# Fitting an antibody to a sulfur carrier protein from Kyrpidia

A surface rich in charged and polar side chains poses a chemical problem. Those groups are already comfortable in water, so a binder that covers them has to replace their hydrogen bonds and find enough close packing to make the exchange worthwhile. Our site, on the molybdopterin synthase sulfur carrier subunit from Kyrpidia, is such a surface, formed largely by a helix, the loop after it and a neighboring strand.

The target sequence is: MRVNVLWFAELADRMNERETVIELPEGVAVRDLRGRVGDQFGQIADLLDRCMVAINGEYAGPERVLKSGDQVAFIPPVSGG

The starting binder, an antibody Fv, is: VH: EVQLQQSGAELVKPGASVKLSCTASGFTFTNHFIHWVKQRPEKGLEWIGRINPYSGSAKYDPKFQDKATITADTSSNTAYLQLSSLTSEDTAVYYCAGLSLLTGSYWGQGTTLTVSS VL: DIQMTQSPASLSASVGETVTITCRASGNISGALAWYQQKQGKSPQLLVYNAYTLADGVPSRFSGSGSGTQYSLKINSLQPEDFGSYYCQHNYGGQVTFGGGTKLEIK

Backbone model:
């Protein structure tokens, strides 16, 4: 299946693009996508554990199973808490 | 046009150390992990570890934790594998590689290390 | 840590035959598996990733299959250039594991 991964803020800067299409096996969850992305792209690997994930505009937890055509946004935290 | 060019063959004595190099071209060096893989003639492929050139952070297979040190120099787009306290079991071909389940892999040509007295 | 058990360790076959090589993982790997071919004296070359996606330029006589803990590489109608060694690979959490390899020889 294919998903569109959207990069925001610092992630977009480090990726030098706003989105990447990623091919995944069926049944992959958000946590699995996060791990695969972190194992692929060294420039963002240290940020990914702190990112929120939204699927099609809604926050999604790590167990959420992805579907083909999903728009998956990685949203880094804002500085200052 | 992606290339990983490895340093030449090494002949070293037991007990010494050696530093092998892997120079990358055709991609942004800091965007990709560089892995090191050992191959002895009868033993297949063994993963040693990887370096993240962006952060300088390395990760190792436990079997190589006390044997190998992996570093990167972003100014020269070069990753290094240092092997210490060499024995005959370290005699092997060593590959550097980009290993990916998302986009594909690319491998250096290999460096032959011979440890002999 | 996930261990990969590849079988058979060696295999003799003739040109034109169909062969299957298997890898079994010690736990569910959810298709996070690649297959490589290695010719003698050469670096490994990617054949399949995501368990069943052919890498660019790989002939369609190669196919990957499997799910969960068991995965296979099938080579239909063997050609002379297909003889060599084959390895599976699994990645997770920055760890990489190779199967023990299969040497495919001409009968």
């Amino acid at each position: 299946m294919r998903v569109n991964v959207l990069w925001f803020a610092e992630l977009a800067d480090r990726m030098n693009e706003r989105e990447t299409v990623i091919e995944l096996p069926e049944g992959v969850a958000v946590r699995d996508l996060r791990g695969r992305v972190g194992d692929q792209f060294g420039q963002i690997a240290d940020l990914l554990d702190r990112c929120m994930v939204a699927i099609n505009g809604e926050y999604a937890g790590p167990e959420r199973v992805l579907k083909s055509g999903d728009q998956v946004a990685f949203i880094p935290p804002v500085s200052g808490g | 046009e992606v290339q990983l060019q490895q340093s030449g063959a090494e002949l070293v004595k037991p007990g010494a150390s050696v530093k092998l190099s892997c120079t990358a071209s055709g991609f942004t060096f800091t965007n990709h992990f560089i892995h090191w893989v050992k191959q002895r003639p009868e033993k297949g492929l063994e993963w040693i570890g990887r370096i993240n050139p962006y952060s300088g952070s390395a990760k190792y297979d436990p079997k190589f934790q006390d044997k190998a040190t992996i570093t990167a120099d972003t100014s020269s787009n070069t990753a290094y594998l240092q092997l210490s306290s060499l024995t005959s079991e370290d005699t092997a071909v060593y590959y550097c590689a980009g290993l990916s389940l998302l986009t594909g892999s690319y491998w250096g040509q290999g460096t032959t290390l011979t440890v002999s007295s | 840590d996930i261990q990969m058990t590849q079988s058979p360790a060696s295999l003799s076959a003739s040109v034109g035959e169909t062969v299957t090589i298997t890898c079994r993982a010690s736990g569910n790997i959810s298709g996070a598996l690649a297959w490589y071919q290695q010719k003698q004296g050469k670096s490994p070359q990617l054949l399949v990733y995501n368990a069943y996606t052919l890498a660019d330029g790989v002939p369609s006589r190669f196919s990957g299959s499997g799910s969960g803990t068991q995965y296979s590489l099938k080579i239909n109608s063997l050609q002379p250039e297909d003889f060599g060694s084959y390895y599976c690979q699994h990645n997770y959490g920055g760890q990489v594991t190779f199967g023990g390899g299969t040497k495919l020889e001409i009968k």

Every structure and binding outcome here is a computed prediction, and none has been checked by experiment.

H: and L: mark the antibody's heavy and light chains, and residues without a prefix belong to the target. Numbering runs sequentially along each chain. Each round mutates the working design, the best so far, and is compared with it.

At the start, the heavy chain covers Asp39, Gln40, Gly42 and Gln43, and reaches Arg14 and Ile22. The light chain meets Glu23, Pro25, Arg36 and Asp39.

## Round 1: L:Tyr52 to Lys

L:Tyr52, in CDR-L2, rests against Pro25, a common pairing of aromatic ring and proline. With lysine in its place, predicted affinity holds steady.

The lysine finds no lasting partner on the target, which suggests that the ring's contact is worth little. The working design keeps its tyrosine.

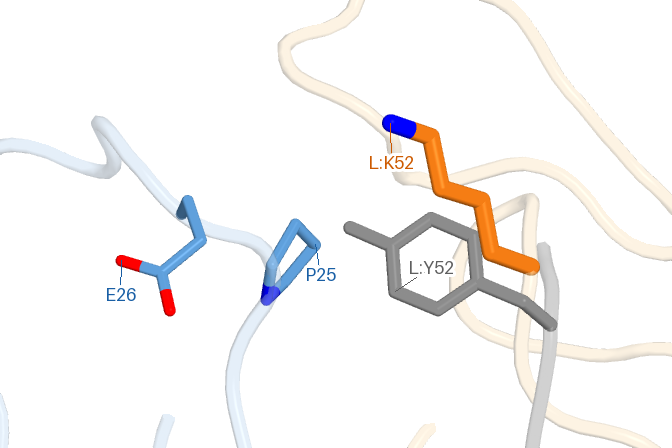
L:Tyr52 to Lys near Pro25 and Glu26, with the old side chain in gray, the new one in orange and target residues in blue. Only one of the repeated predictions is pictured each time, with dashes for its possible hydrogen bonds; the text goes by what most predictions agree on, which may be fewer bonds.

## Round 2: H:Asn31 to Leu and H:Phe33 to Trp

Both positions lie in CDR-H1. H:Asn31 makes a backbone-to-backbone hydrogen bond with Gly42 and touches Gln43, while H:Phe33 lies against Asp39, Gln40 and Gly42. Predicted affinity falls sharply, and neither mutation is kept.

The leucine retains the backbone bond and now meets Met15 and Phe41. The tryptophan keeps the phenylalanine's partners and adds a hydrogen bond to the Gly38 backbone. Nearby, H:Thr30 and H:His32 gain contacts, while H:Tyr54 loses its hydrogen bond to Arg14. The added contacts do not explain the fall. Extra bulk may disturb the loop's fit, but we cannot assign blame to either mutation alone.

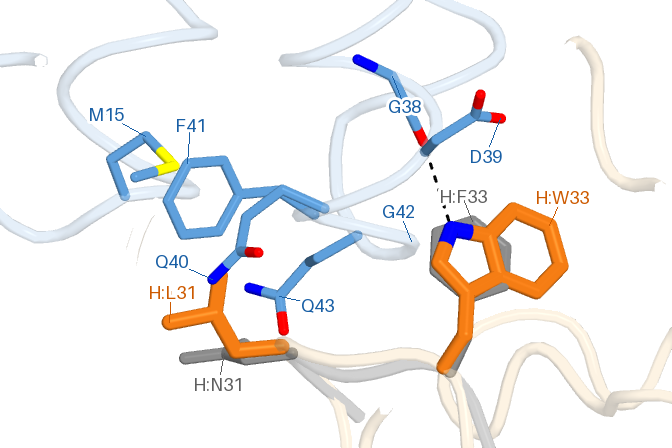
H:Asn31 to Leu and H:Phe33 to Trp, with Met15 and the stretch from Gly38 to Gln43.

## Round 3: L:Ala32 to Arg and L:Gly93 to Leu

L:Ala32, in CDR-L1, only grazes Arg36. L:Gly93, in CDR-L3, hydrogen bonds to Asp39 through its backbone. Together the mutations make predicted affinity rise, and both enter the working design.

L:Arg32 forms a salt bridge with Asp32 and lies along Arg36. L:Leu93 preserves the backbone bond, and its neighbor L:Tyr92 settles against Gly35. The longer reach of arginine may help, as may a loop made less flexible by replacing glycine. This round cannot separate the two.

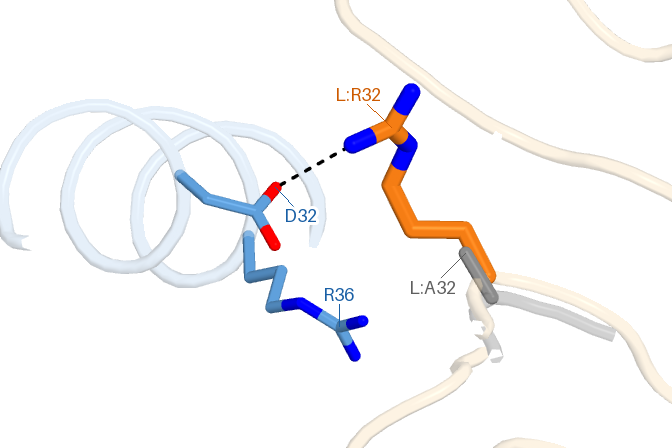
L:Ala32 to Arg, with the target's Asp32 and Arg36.

## Round 4: H:Leu101 to Pro

H:Leu101, in CDR-H3, makes only glancing contact with Arg36. Proline brings a rise in predicted affinity and is carried forward.

Its ring fits against Asp39 and Gln40, and H:Leu102 gains a backbone hydrogen bond to Gln40. Proline restricts backbone rotation, so it plausibly holds the loop in a shape suited to the helix. The gain comes despite some apparent costs: H:Ser100 loses its bond to Gln40, L:Tyr52 leaves Pro25, and the positive charges of L:Arg32 and Arg36 draw close.

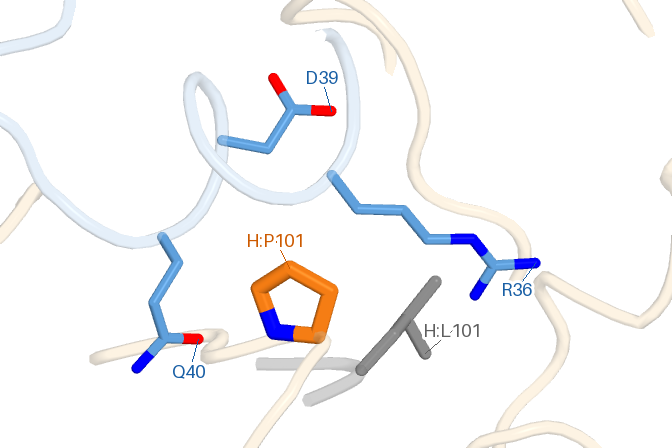
H:Leu101 to Pro beside Arg36, Asp39 and Gln40.

## Round 5: H:Tyr54 to Trp and L:Arg32 to Thr

H:Tyr54, in CDR-H2, lies against Arg14 and Gln43 and hydrogen bonds to Arg14. L:Arg32 pairs with Asp32 while pressing against the like-charged Arg36. Predicted affinity is essentially unchanged, so the working design stays as it is.

Tryptophan keeps the packing without the hydrogen bond. Threonine gives up the salt bridge, but removes the repulsion and hydrogen bonds to Arg36, which H:Pro101 now also touches. Gains and losses may cancel, and the salt bridge appears replaceable, at least in this combination.

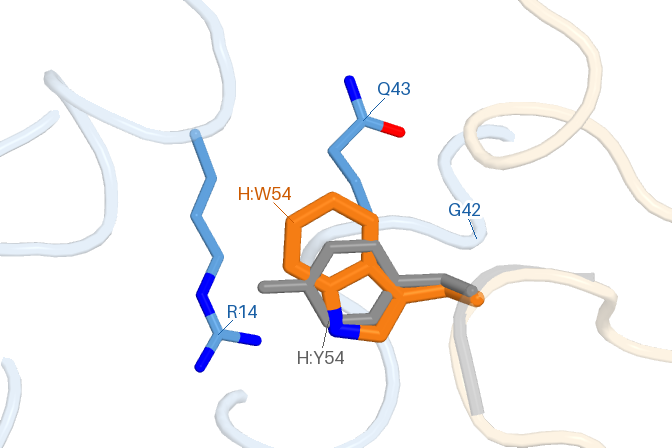
H:Tyr54 to Trp, shown with Arg14, Gly42 and Gln43.

## Round 6: H:Thr103 to Asp

H:Thr103, in CDR-H3, hydrogen bonds to Gln40. Aspartate leaves predicted affinity about level and is not adopted.

The new residue also bonds to Gln40. A glutamine amide can pair with either a hydroxyl or a carboxylate, and the added charge seems to bring no net benefit.

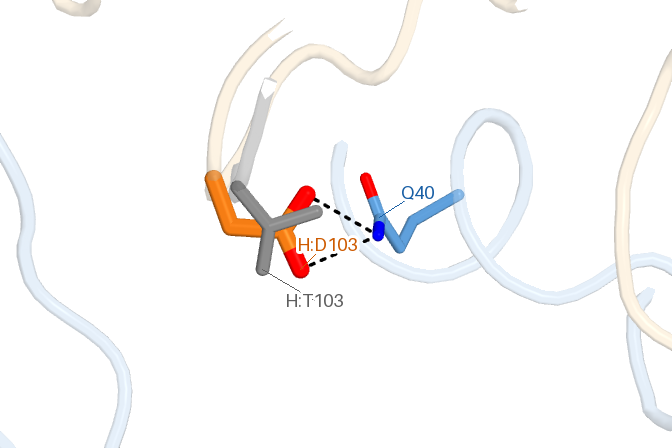
H:Thr103 to Asp next to Gln40.

## Round 7: H:Pro101 to Tyr

H:Pro101 sits against Asp39 and Gln40. When tyrosine replaces it, predicted affinity falls, so proline stays.

The tyrosine bonds to Gln40 through its backbone, but the proline's packing is gone. H:Ser100 regains its bond to Gln40 and H:Leu102 reaches Phe41, while H:Thr103 loses its bond and both H:Leu102 and L:Arg32 lose their packing with Arg36. Since proline outperforms both leucine and tyrosine, its compact shape and constrained backbone probably matter more than hydrophobic bulk.

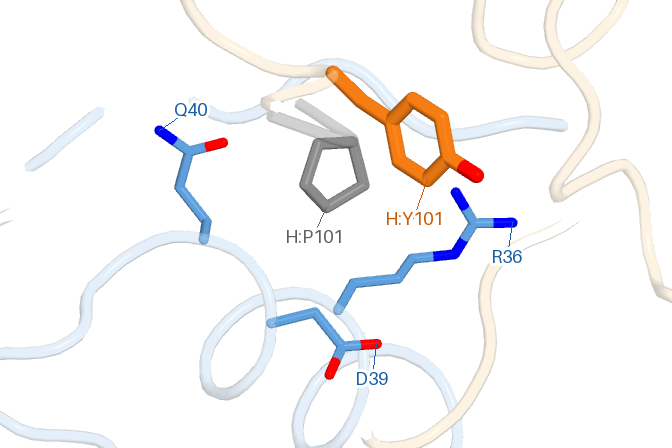
H:Pro101 to Tyr with Arg36, Asp39 and Gln40.

## Round 8: L:Asn91 to Leu

L:Asn91, in CDR-L3, scarcely reaches Asp39. Predicted affinity rises with leucine, which joins the working design.

Leucine packs against Asp39, and the close approach of like charges between L:Arg32 and Arg36 disappears. Even an acidic residue has nonpolar carbon to pack against. Leucine likely fills this space better than an amide that makes no hydrogen bond to the target.

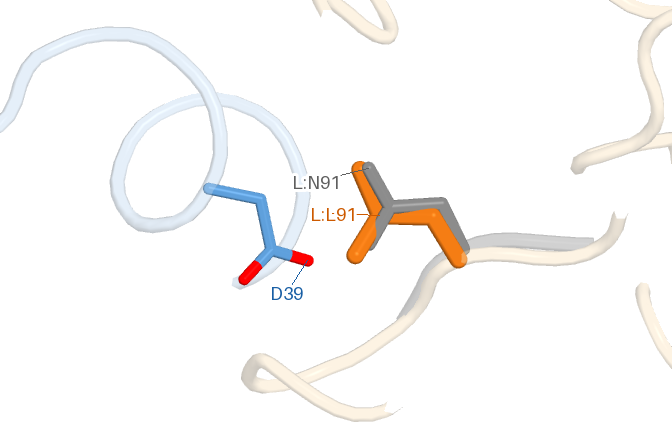
L:Asn91 to Leu beside Asp39.

## Round 9: H:Leu102 to Arg

H:Leu102, in CDR-H3, nestles among Ile22, Arg36, Val37 and Gln40, with a backbone hydrogen bond to Gln40. The change to arginine makes predicted affinity fall, and it is discarded.

Arginine touches only Gln40 and Phe41. The backbone bond is lost, as is the bond from H:Thr103 to Gln40. A long cation probably suits neither the nonpolar Ile22 and Val37 nor the positive Arg36, and moving it elsewhere may unsettle the loop.

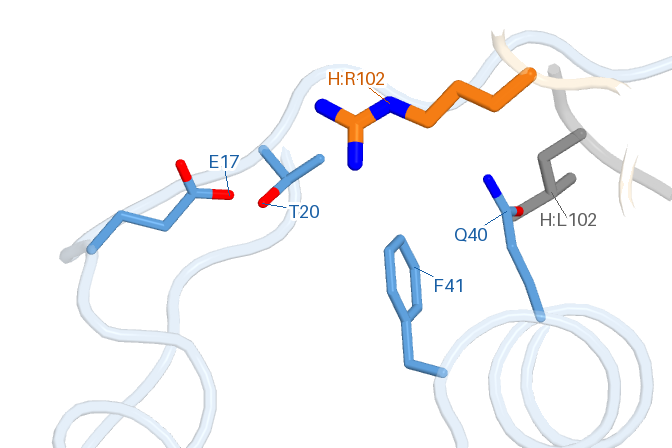
H:Leu102 to Arg, with the old binder laid onto the new pose and Glu17, Thr20, Gln40 and Phe41 drawn.

## Round 10: H:Ser100 to Phe

In the working design, H:Ser100 of CDR-H3 just brushes Gln40. Phenylalanine produces no clear change in predicted affinity, and serine remains.

The ring lies against Gln40, H:His32 picks up contacts with the Gln40 backbone and Phe41, and H:Pro101 reaches Arg36. There is evidently room for a larger residue, although the contacts do not show why it earns nothing.

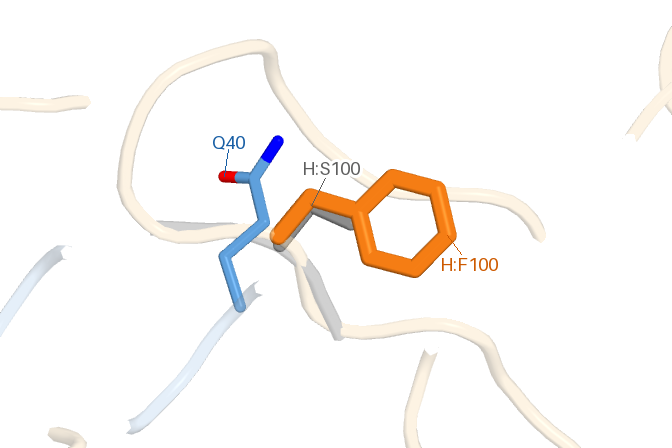
H:Ser100 to Phe alongside Gln40.

## Round 11: H:Leu102 to Pro

We return to H:Leu102, with its packing on Ile22, Arg36, Val37 and Gln40 and its backbone bond to Gln40. Predicted affinity stays about the same with proline, and the working design retains leucine.

Proline hardly meets Gln40, and H:Pro101 loses its packing too, although H:Ser100 gains a hydrogen bond to the Asp39 backbone. The contacts do not account for this tolerance. It does suggest that arginine's penalty comes from its charge or length, or the lost H:Thr103 bond, more than from the missing leucine.

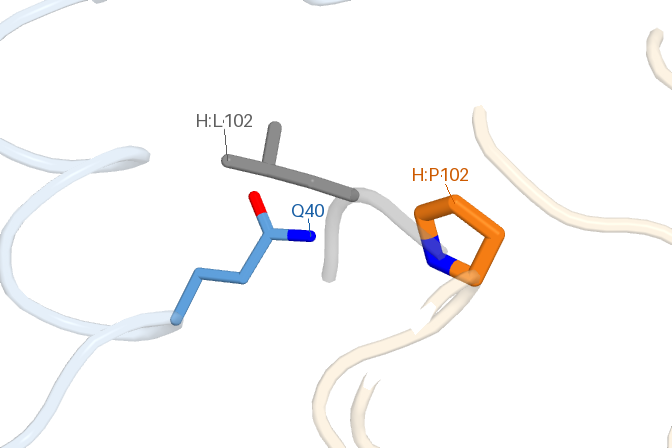
H:Leu102 to Pro near Gln40, with the old binder superimposed on the new pose.

## Round 12: H:Phe33 to Gly

H:Phe33 now covers Gly38, Asp39, Gln40 and Gly42. Replacing it with glycine causes a large fall in predicted affinity, so the ring stays.

Glycine makes no stable contact with the target. The target's own glycines leave its backbone exposed, allowing a flat ring to lie close, and removing that ring probably leaves a gap. Tryptophan also accompanies a large fall in round 2, so size may matter in both directions, though that round includes a second mutation.

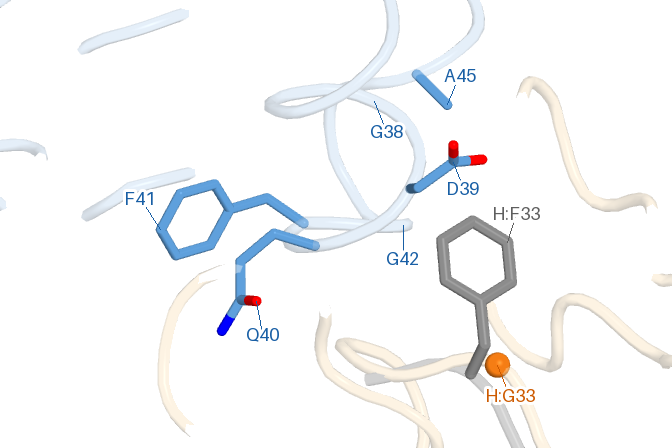
H:Phe33 to Gly, with Gly38 through Gly42 and Ala45.

## Round 13: H:Tyr54 to Phe

H:Tyr54 packs against Arg14 and Gln43 and hydrogen bonds to Arg14. Removing its hydroxyl barely moves predicted affinity, and the mutation is not taken up.

Phenylalanine keeps both packing contacts and loses the bond. As with tryptophan, an aromatic face seems sufficient, perhaps because water readily replaces the hydroxyl as a partner for Arg14.

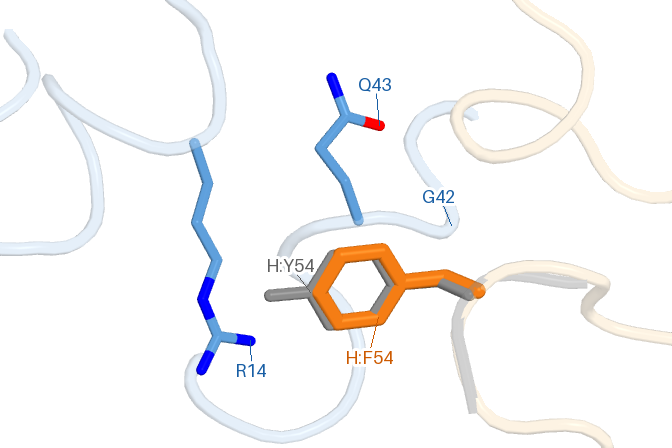
H:Tyr54 to Phe among Arg14, Gly42 and Gln43.

## Round 14: H:Leu102 to Met

H:Leu102, still set among Ile22, Arg36, Val37 and Gln40, becomes methionine. Predicted affinity is comparable, and leucine remains in the working design.

Methionine reproduces all that packing and the backbone bond to Gln40. H:Ser100 also bonds to Gln40, and H:Pro101 touches Arg36. A flexible nonpolar side chain of similar size appears to do the same job.

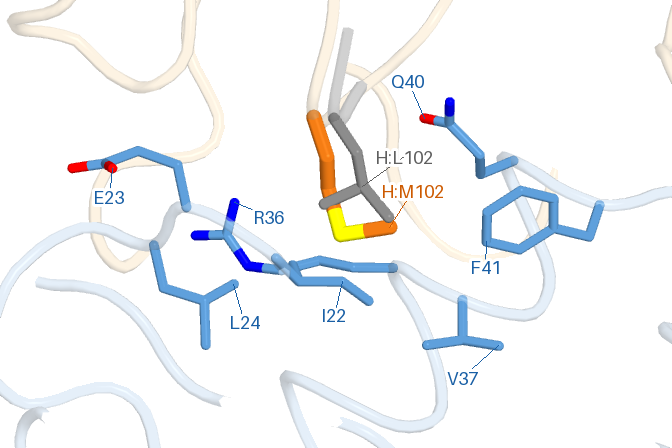
H:Leu102 to Met, surrounded by Ile22, Glu23, Leu24, Arg36, Val37, Gln40 and Phe41.

## Round 15: L:Tyr92 to Val

L:Tyr92, in CDR-L3, lies on the helix at Gly35. With valine, predicted affinity falls, and tyrosine is retained.

Valine loses Gly35 and only skims Asp39, while the charges of L:Arg32 and Arg36 crowd together again. A short, branched side chain probably cannot cover the flat patch that glycine leaves on the helix.

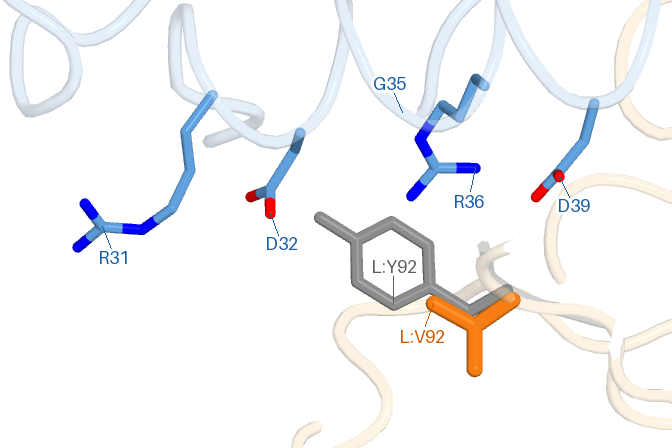
L:Tyr92 to Val, with Arg31, Asp32, Gly35, Arg36 and Asp39.

## The resulting design

The best design overall is the one from round 8, carrying L:Ala32 to Arg, L:Gly93 to Leu, H:Leu101 to Pro and L:Asn91 to Leu. Its predicted affinity is far above that of the starting antibody, and its interface is modelled with confidence.

Its sequence is: VH: EVQLQQSGAELVKPGASVKLSCTASGFTFTNHFIHWVKQRPEKGLEWIGRINPYSGSAKYDPKFQDKATITADTSSNTAYLQLSSLTSEDTAVYYCAGLSPLTGSYWGQGTTLTVSS VL: DIQMTQSPASLSASVGETVTITCRASGNISGRLAWYQQKQGKSPQLLVYNAYTLADGVPSRFSGSGSGTQYSLKINSLQPEDFGSYYCQHLYLGQVTFGGGTKLEIK

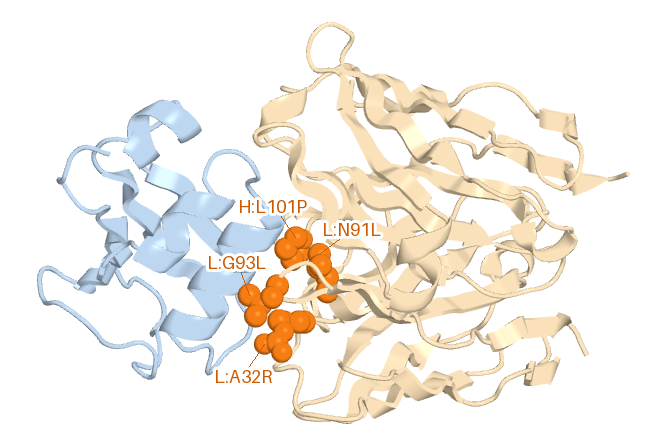
The whole final complex, with the target in pale blue, the binder in pale orange and side chains that differ from the start as orange spheres.

## What this target wants from a binder

The predictions favor close packing along the stretch from Gly35 to Gly42. Aromatic rings suit its glycine patches, with H:Phe33 over Gly38 and Gly42 and L:Tyr92 over Gly35. Around Asp39 and Gln40, they favor proline at H:101 and leucine at L:91.

Hydrogen bonds frame this packing: H:Asn31 and H:Asn52 to Gly42, H:Thr103 to Gln40, L:Ser30 and L:Asn50 to Arg36, and the backbones of L:Leu93 and L:Gly94 to Asp39. Most are not tested individually. L:Arg32 and L:Leu93 are favored as a pair, without evidence that the salt bridge is essential.

Other positions allow a choice. H:102 accepts leucine, methionine or proline, H:54 accepts the aromatic rings tried, and H:103 accepts threonine or aspartate. The substitutions at H:100 and L:52 make little difference.

The predictions argue against shrinking H:Phe33 or L:Tyr92, placing tyrosine at H:101 or arginine at H:102, and enlarging H:31 and H:33 together. Throughout, they favor side chains that fit this surface over those that merely add contacts.